# Fitting a minibinder to a DUF7351 domain-containing protein

A surface that mixes nonpolar side chains with charged ones poses a double problem. A binder must cover the greasy patches closely, yet leave each charge either in water or beside a suitable partner. The DUF7351 domain-containing protein of Haladaptatus sp. W1 offers such a site, with aliphatic and aromatic residues lying among many glutamates.

Target sequence: MPPNAAADATVEELVELATVLVHRAVELVLLGTCPKCYDSISTAVRPVETEVGEEVVPRFHAVCETCGGQLLGPIGFCLLSHLEVNALYNRHGRSVHTAYLWELEFAQNDGSLVDERDDDPLRLTFRLEDEELSVTIDDTAHATETTRRTVE

The binder has 65 residues and three helices.

Starting sequence: GPTLTERYANAIREAAREGKFNLAAFLIQQLEYPARGEPLGSEEIERLAEELRRAVREEYRKSRQ

Structure prediction before any mutation:
């Protein structure tokens, strides 16, 4: 029999699947929908120690109380569906929807860029080309205020 | 050009070199979850993930010196 008759998932196919699944899961979570059971899901900013060290960083955390599904990832994921963030990328010929998450400047920051105090909100600041966006994030991991400026 | 697998691994290594350890760790975790849900190719994915995790921890150790 030809050796290709029962090809199973290759490493390349599994990596492709991983990139697609995480992107869709985050999009559903931002709509308030659990990617596992499709019931409601809530989001929060959760300070956690990184897996590699002692530093405590804010993380994007989603929890479905119906099925127990959870997503814990970089805080910048809360901006994946943000209209002004998407518009910024579109102006520069890029699409957030089709990008790999590691290519997105806002997804690369660990949130340790903001020194949060008691009641001070978290701010995420990132740059694309000559534009800088600063987005304020509340404790439910939702954007509340966005400022933009042109930088030299 | 490089395969998607090579691009993924390089993204993890670059993130770690740039001090973006939360992103690097997350990408390794996502690599492992699909591999555990898929029966074939999983040994190669697990070896790759362990290799990358070791590389990320080494970069973290360097960053504290």
């Amino acid at each position: 029999m030809p050796p290709n008759a029962a090809a199973d998932a290759t490493v390349e196919e599994l990596v492709e699947l991983a990139t697609v699944l995480v992107h869709r899961a985050v999009e559903l979570v931002l709509l308030g929908t659990c990617p596992k059971c499709y019931d409601s899901i809530s989001t929060a900013v959760r300070p956690v120690e990184t897996e590699v060290g002692e530093e405590v960083v804010p993380r994007f955390h989603a929890v479905c109380e119906t099925c127990g599904g959870q997503l814990l990832g970089p805080i910048g994921f809360c901006l994946l569906s943000h209209l002004e963030v998407n518009a910024l990328y579109n102006r520069h010929g890029r699409s957030v929807h089709t990008a790999y998450l590691w290519e997105l400047e806002f997804a690369q920051n660990d949130g340790s860029l903001v020194d949060e105090r008691d009641d001070d909100p978290l701010r995420l600041t990132f740059r694309l080309e000559d534009e800088e966006l600063s987005v304020t994030i509340d404790d439910t991991a939702h954007a509340t205020e966005t400022t933009r400026r042109t930088v030299e | 050009g490089p395969t998607l697998t090579e691009r993924y691994a390089n993204a993890i290594r670059e993130a770690a070199r740039e001090g973006k350890f939360n992103l690097a760790a997350f990408l390794i975790q996502q690599l492992e979850y699909p591999a555990r849900g898929e029966p074939l190719g999983s040994e190669e994915i697990e070896r790759l993930a362990e290799e990358l995790r070791r590389a990320v921890r080494e970069e973290y150790r360097k960053s504290r010196q």

All structures and effects described here come from computation, and none has been measured in the laboratory. Each candidate is made from the current lead, initially the starting design, and is compared with it.

## G19Y

Binder G19, in the loop between the first two helices, only grazes target D110. Tyrosine here is predicted to be very harmful. The candidate cannot be placed reliably on the target, so contacts offer no explanation. The loop may need glycine's small size or backbone freedom.

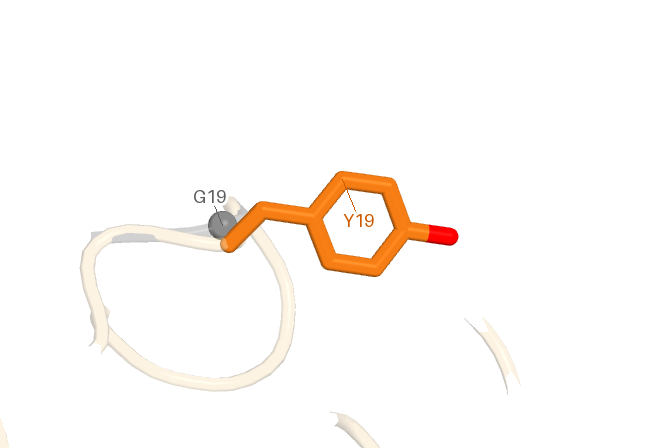
G19Y laid onto the earlier design's pose, with the old side chain gray and the new one orange; target residues, blue in close-ups, are too distant to appear here. In every panel, a dashed line is a polar contact in that particular model; the discussion ignores those that don't recur across predictions.

## A25F

In helix 2, binder A25 rests against target E51. The predicted effect of phenylalanine is positive. The ring keeps that contact and reaches target V52, which binder F21 gives up, while binder N22 gains a hydrogen bond to target D110. The larger side chain probably covers this target loop more fully. A25F is carried forward.

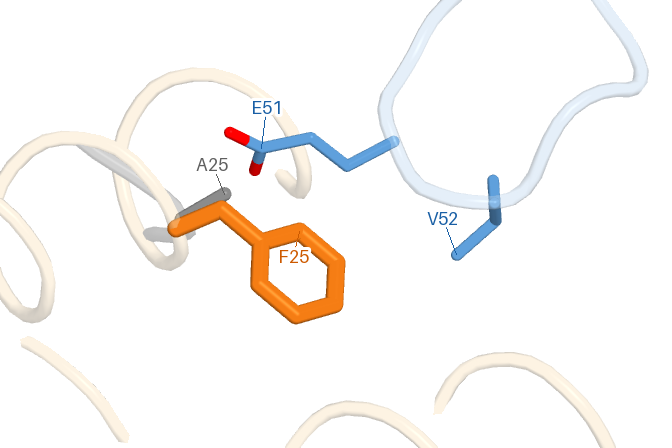
A25F with target E51 and V52.

## L4H

Binder L4, early in helix 1, lies against target V15, E16 and Y100, and its backbone hydrogen-bonds to target E12. Histidine is predicted to impair binding. It adds a hydrogen bond to Y100 but loses V15, suggesting that a polar link does not repay the loss of leucine's nonpolar fit.

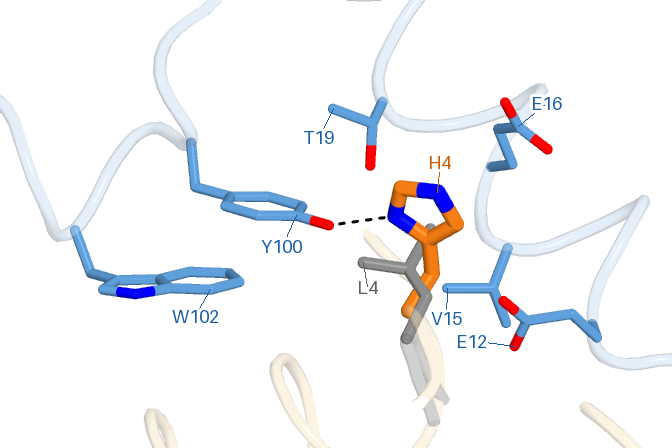
L4H among target E12, V15, E16, T19, Y100 and W102.

## K20L

Just before helix 2, binder K20 touches target Q108 and hydrogen-bonds to it. The substitution is predicted to be harmful. Leucine still meets Q108, but its hydrocarbon side chain cannot donate a hydrogen bond, which may account for the cost.

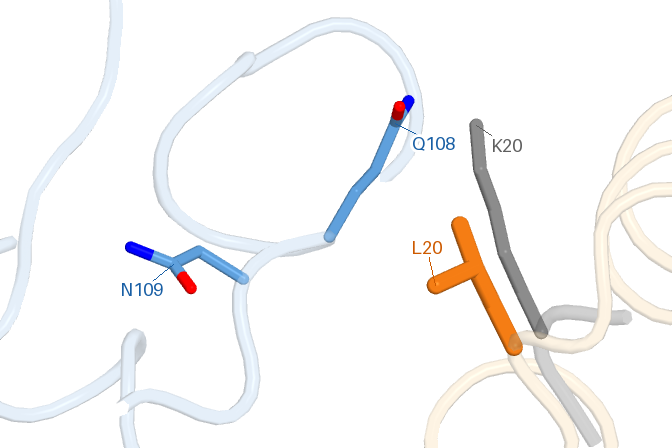
K20L beside target Q108 and N109.

## F26L

The ring of binder F26, in helix 2, spans target V22, G73, P74 and F77. Leucine is predicted to be harmless, with no clear benefit, and the current lead stands. Of those partners only G73 and P74 remain, while binder R36 picks up target P35 and K36. Either the ring contributes little, or adjustments elsewhere offset its removal.

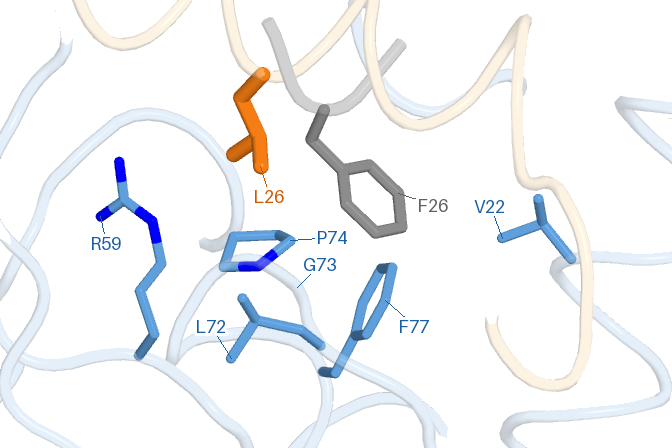
F26L with target V22, R59, L72, G73, P74 and F77.

## F26D

This candidate exchanges the same binder ring, with its largely nonpolar partners, for a short acidic side chain. The substitution is predicted to improve binding. D26 retains target P74 and forms a salt bridge with R59, on a target strand. Elsewhere, binder R36 meets target K36, and binder L40 meets target M1. Pairing with the arginine appears to be worth more than the ring's wider coverage, an opportunity that the old contacts alone would not reveal. The current lead becomes A25F+F26D.

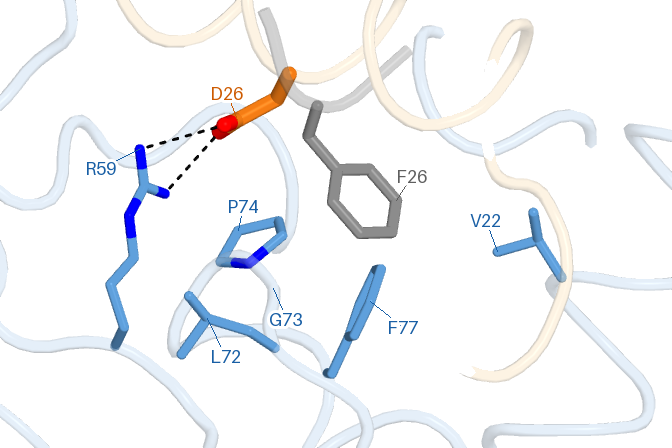
F26D with target V22, R59, L72, G73, P74 and F77.

## N22D

Binder N22, in helix 2, touches target T50 and D110 and hydrogen-bonds to the latter. With aspartate, the predicted effect is negative. Only the T50 contact survives. Although similar in shape, aspartate lacks the amide's hydrogen-bond donor and probably repels D110.

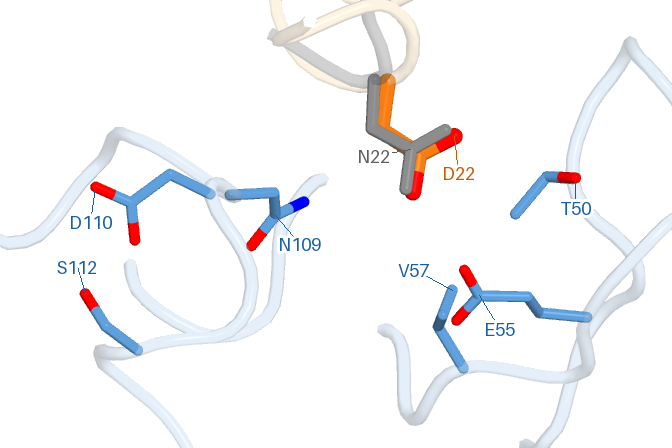
N22D with target T50, E55, V57, N109, D110 and S112.

## R64Y

Near the end of helix 3, binder R64 forms a salt bridge with target E54. Tyrosine is predicted to impair binding severely. It makes only glancing contact with E54, and binder R36 and L40 lose their packing against target K36 and M1, respectively. The likely cause is the removal of a positive charge facing an acidic loop.

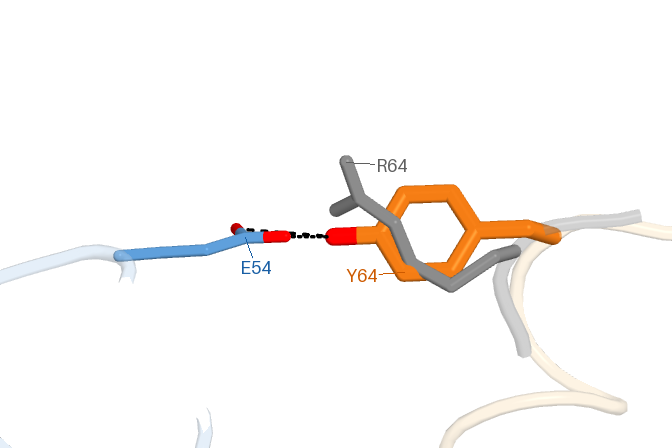
R64Y beside target E54.

## D26A

Binder D26 pairs with target R59 and leans on target P74. Trimming it to alanine is predicted to be harmful. The P74 contact persists, but the salt bridge disappears, and a new hydrogen bond from binder N22 to R59 does not make up the difference. Together with the neutral F26L result, this suggests that aspartate's advantage comes from its carboxylate more than from its small size.

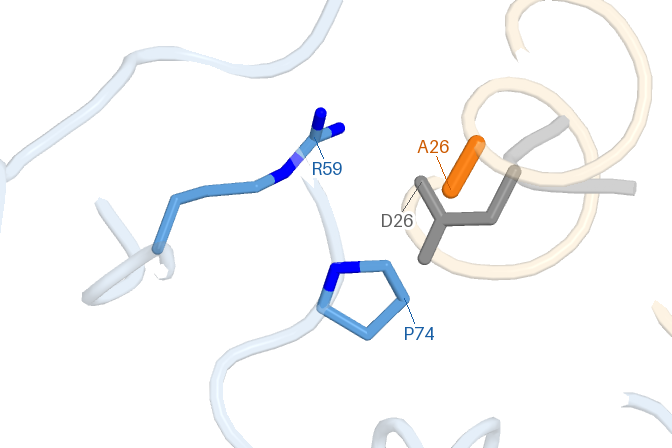
D26A with target R59 and P74.

## L48M

Binder L48, in helix 3, has no lasting contact with the target. The predicted effect of methionine is neutral, and it is not adopted. It just brushes target V11. A flexible nonpolar residue of similar size presumably fills leucine's place without adding much to the interface.

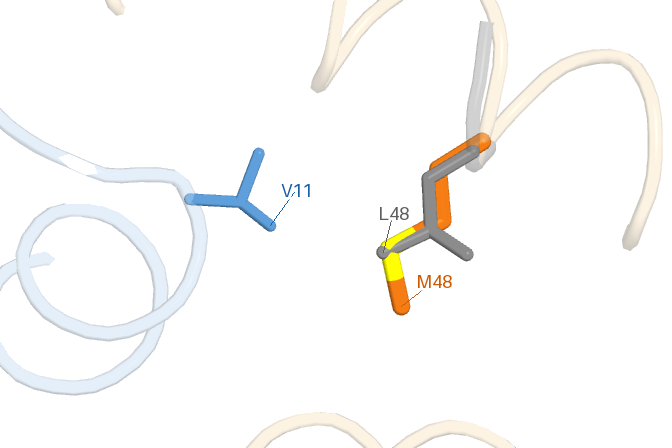
L48M near target V11.

## L23F

In helix 2, binder L23 sits against target Q108. Phenylalanine is predicted to leave binding about the same, so the current lead keeps leucine. The ring does reach further, adding target L101, W102 and A107. The contacts do not explain why this broader coverage brings no gain.

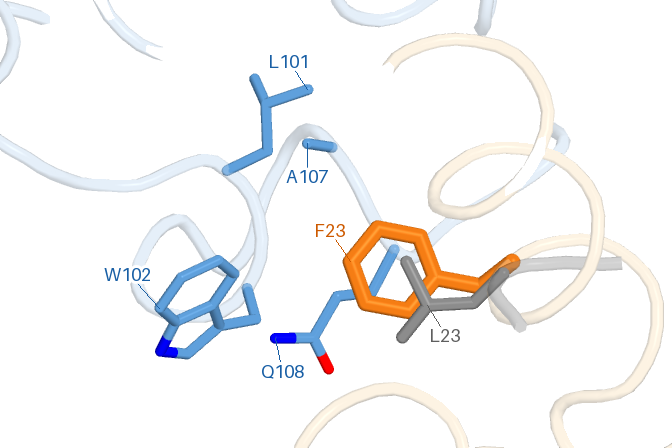
L23F among target L101, W102, A107 and Q108.

## L48A

This substitution shortens binder L48, which has no regular partner on the target. It is predicted to impair binding. Alanine has no such partner either, so the cause is probably indirect. Since methionine is tolerated, nonpolar bulk here may support the binder's own fold and so position the residues that do meet the target.

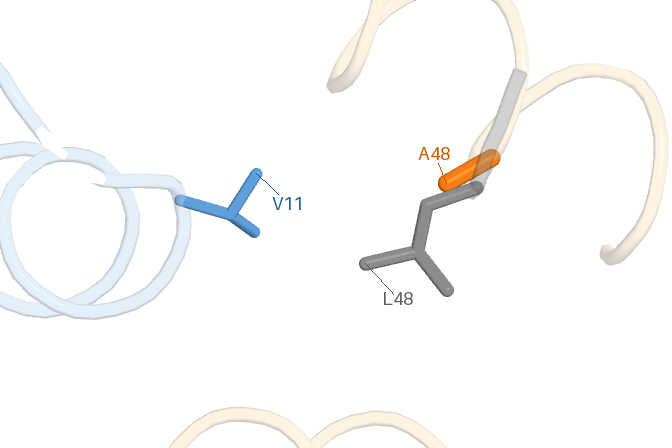
L48A near target V11.

## P34L

Binder P34, in the loop after helix 2, nestles against target A18 and L21 and shares a backbone hydrogen bond with target V22. The predicted effect of leucine is strongly negative. Only A18 remains in contact, and binder T5 and Y8 also lose some packing. Proline's ring restricts the backbone and may hold the loop in a shape that fits the target helix.

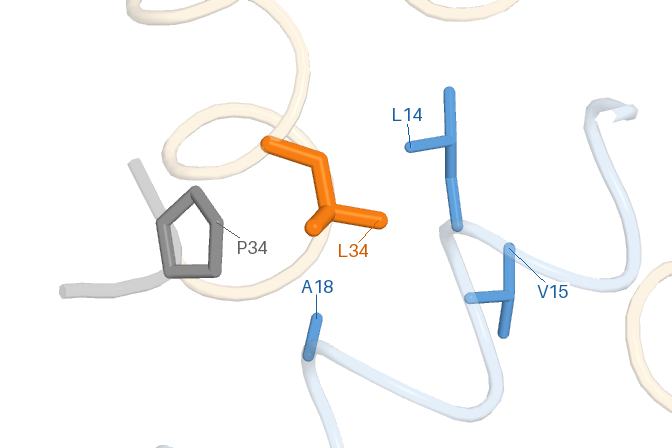
P34L, with the old binder laid onto the new pose, beside target L14, V15 and A18.

## E44W

Binder E44, in helix 3, touches target V11. Tryptophan is predicted to be harmful. Despite its size it finds no further partner, and binder L40 loses target M1. The indole may be left largely exposed where glutamate is comfortably solvated.

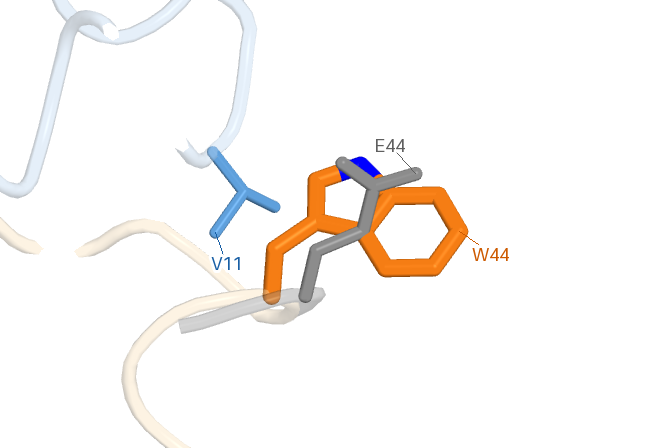
E44W beside target V11.

## L40A

From the loop before helix 3, binder L40 contacts target M1 and L14. Alanine has a negative predicted effect. It holds neither partner, and the salt bridge between binder R7 and target E103 also disappears. A methyl group seems too short to secure the loop against this nonpolar patch.

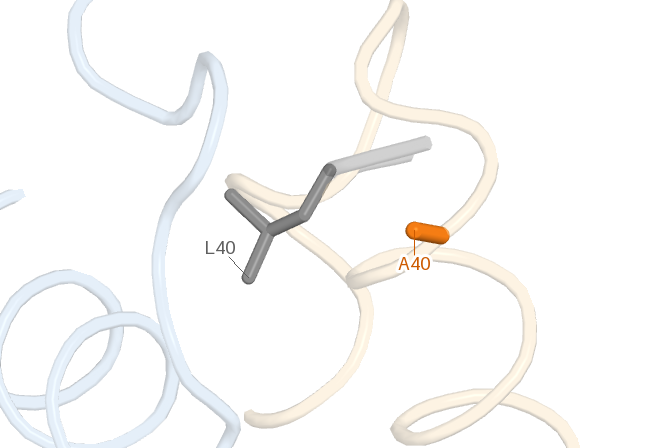
L40A, with the old binder laid onto the new pose and no target residue near enough to be drawn.

## L27V

Binder L27, in helix 2, lies against target W102. Valine is predicted to impair binding. It keeps W102 and even adds target L101, so its own contacts do not account for the result. Valine branches close to the backbone and generally suits helices less well than leucine, which is one possible cause.

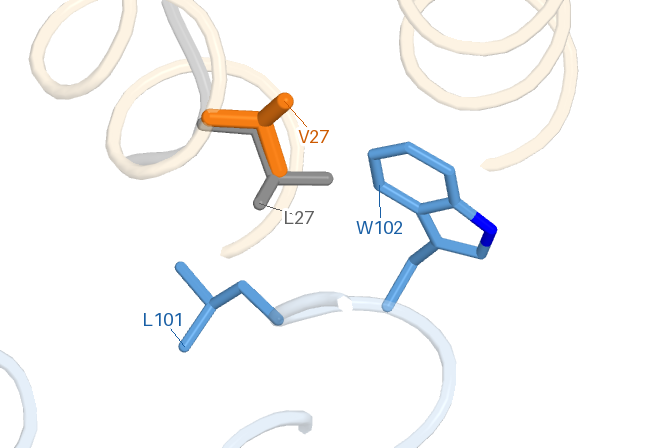
L27V with target L101 and W102.

## L40Y

Here an aromatic ring replaces binder L40, the neighbor of target M1 and L14. The substitution is predicted to be harmful. Tyrosine retains both partners, reaches target A6 and hydrogen-bonds to the L14 backbone, while binder N22 loses target T50. The contacts give no clear reason, but with alanine also disfavored, the position may prefer leucine's intermediate size.

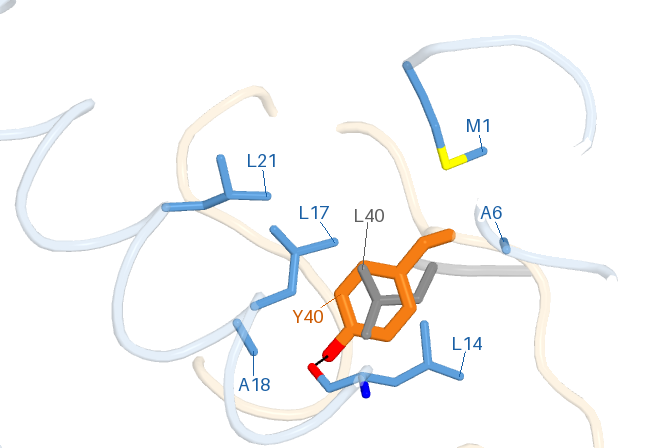
L40Y among target M1, A6, L14, L17, A18 and L21.

## T5I

Binder T5, in helix 1, touches target V15 and hydrogen-bonds to target E12 through both backbone and side chain. For isoleucine, the predicted effect is negative. It rests on target V11 and E12 and keeps the backbone bond, but loses V15 and the side-chain bond. Threonine's hydroxyl probably suits the carboxylate better than added hydrocarbon does.

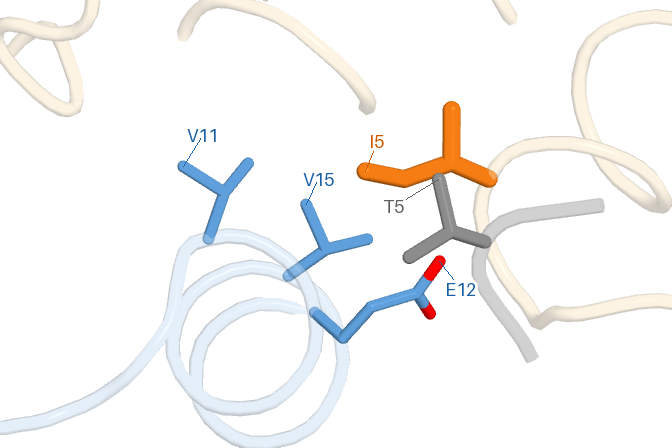
T5I with target V11, E12 and V15.

## Y8P

Binder Y8 extends from helix 1 to target V15, T19 and W102. Proline is predicted to be highly harmful. No dependable bound arrangement emerges. The substitution removes both a broad aromatic surface and a backbone hydrogen-bond donor, so it plausibly disrupts the interface and the helix together.

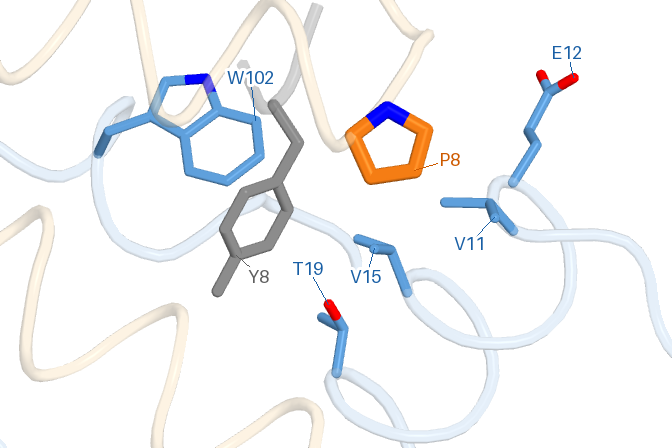
Y8P with target V11, E12, V15, T19 and W102.

## A25F+F26D and what the target favors

The best design overall is A25F+F26D. It is predicted to bind far better than the starting design, and its interface is modelled with confidence.

Final sequence: GPTLTERYANAIREAAREGKFNLAFDLIQQLEYPARGEPLGSEEIERLAEELRRAVREEYRKSRQ

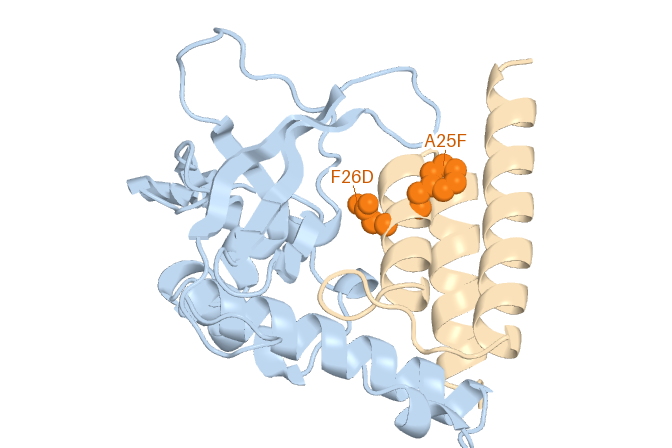
The whole final complex, with the target pale blue, the binder pale orange and the side chains of A25F+F26D as orange spheres.

The predictions favor close nonpolar packing along the target's helices. Binder L4, Y8 and L27 cover the region of target V15, Y100 and W102, while binder P34 and L40 extend the fit to target A18, L21, M1 and L14. Leucine is preferred to the alternatives tried at binder positions 4, 27 and 40, and proline at 34. Phenylalanine at 25 is favored against the target loop bearing E51 and V52, whereas the same ring at 23 brings no predicted gain.

Around this packing, the predictions favor matched polar partners: an acid at binder position 26 for target R59, a base at 64 for target E54, and hydrogen-bond donors at 5, 20 and 22 for target E12, Q108 and D110, respectively. Binder R7 also pairs with target E103, and binder R53 and R57 with target E51, although no candidate tests those positions.

The predictions disfavor an acid facing target D110, hydrocarbon in place of those donors, and large rings at binder positions 40 and 44. They also favor preserving the features that probably shape the binder itself: glycine at 19, a sizeable nonpolar residue at 48, and a first helix uninterrupted by proline at 8.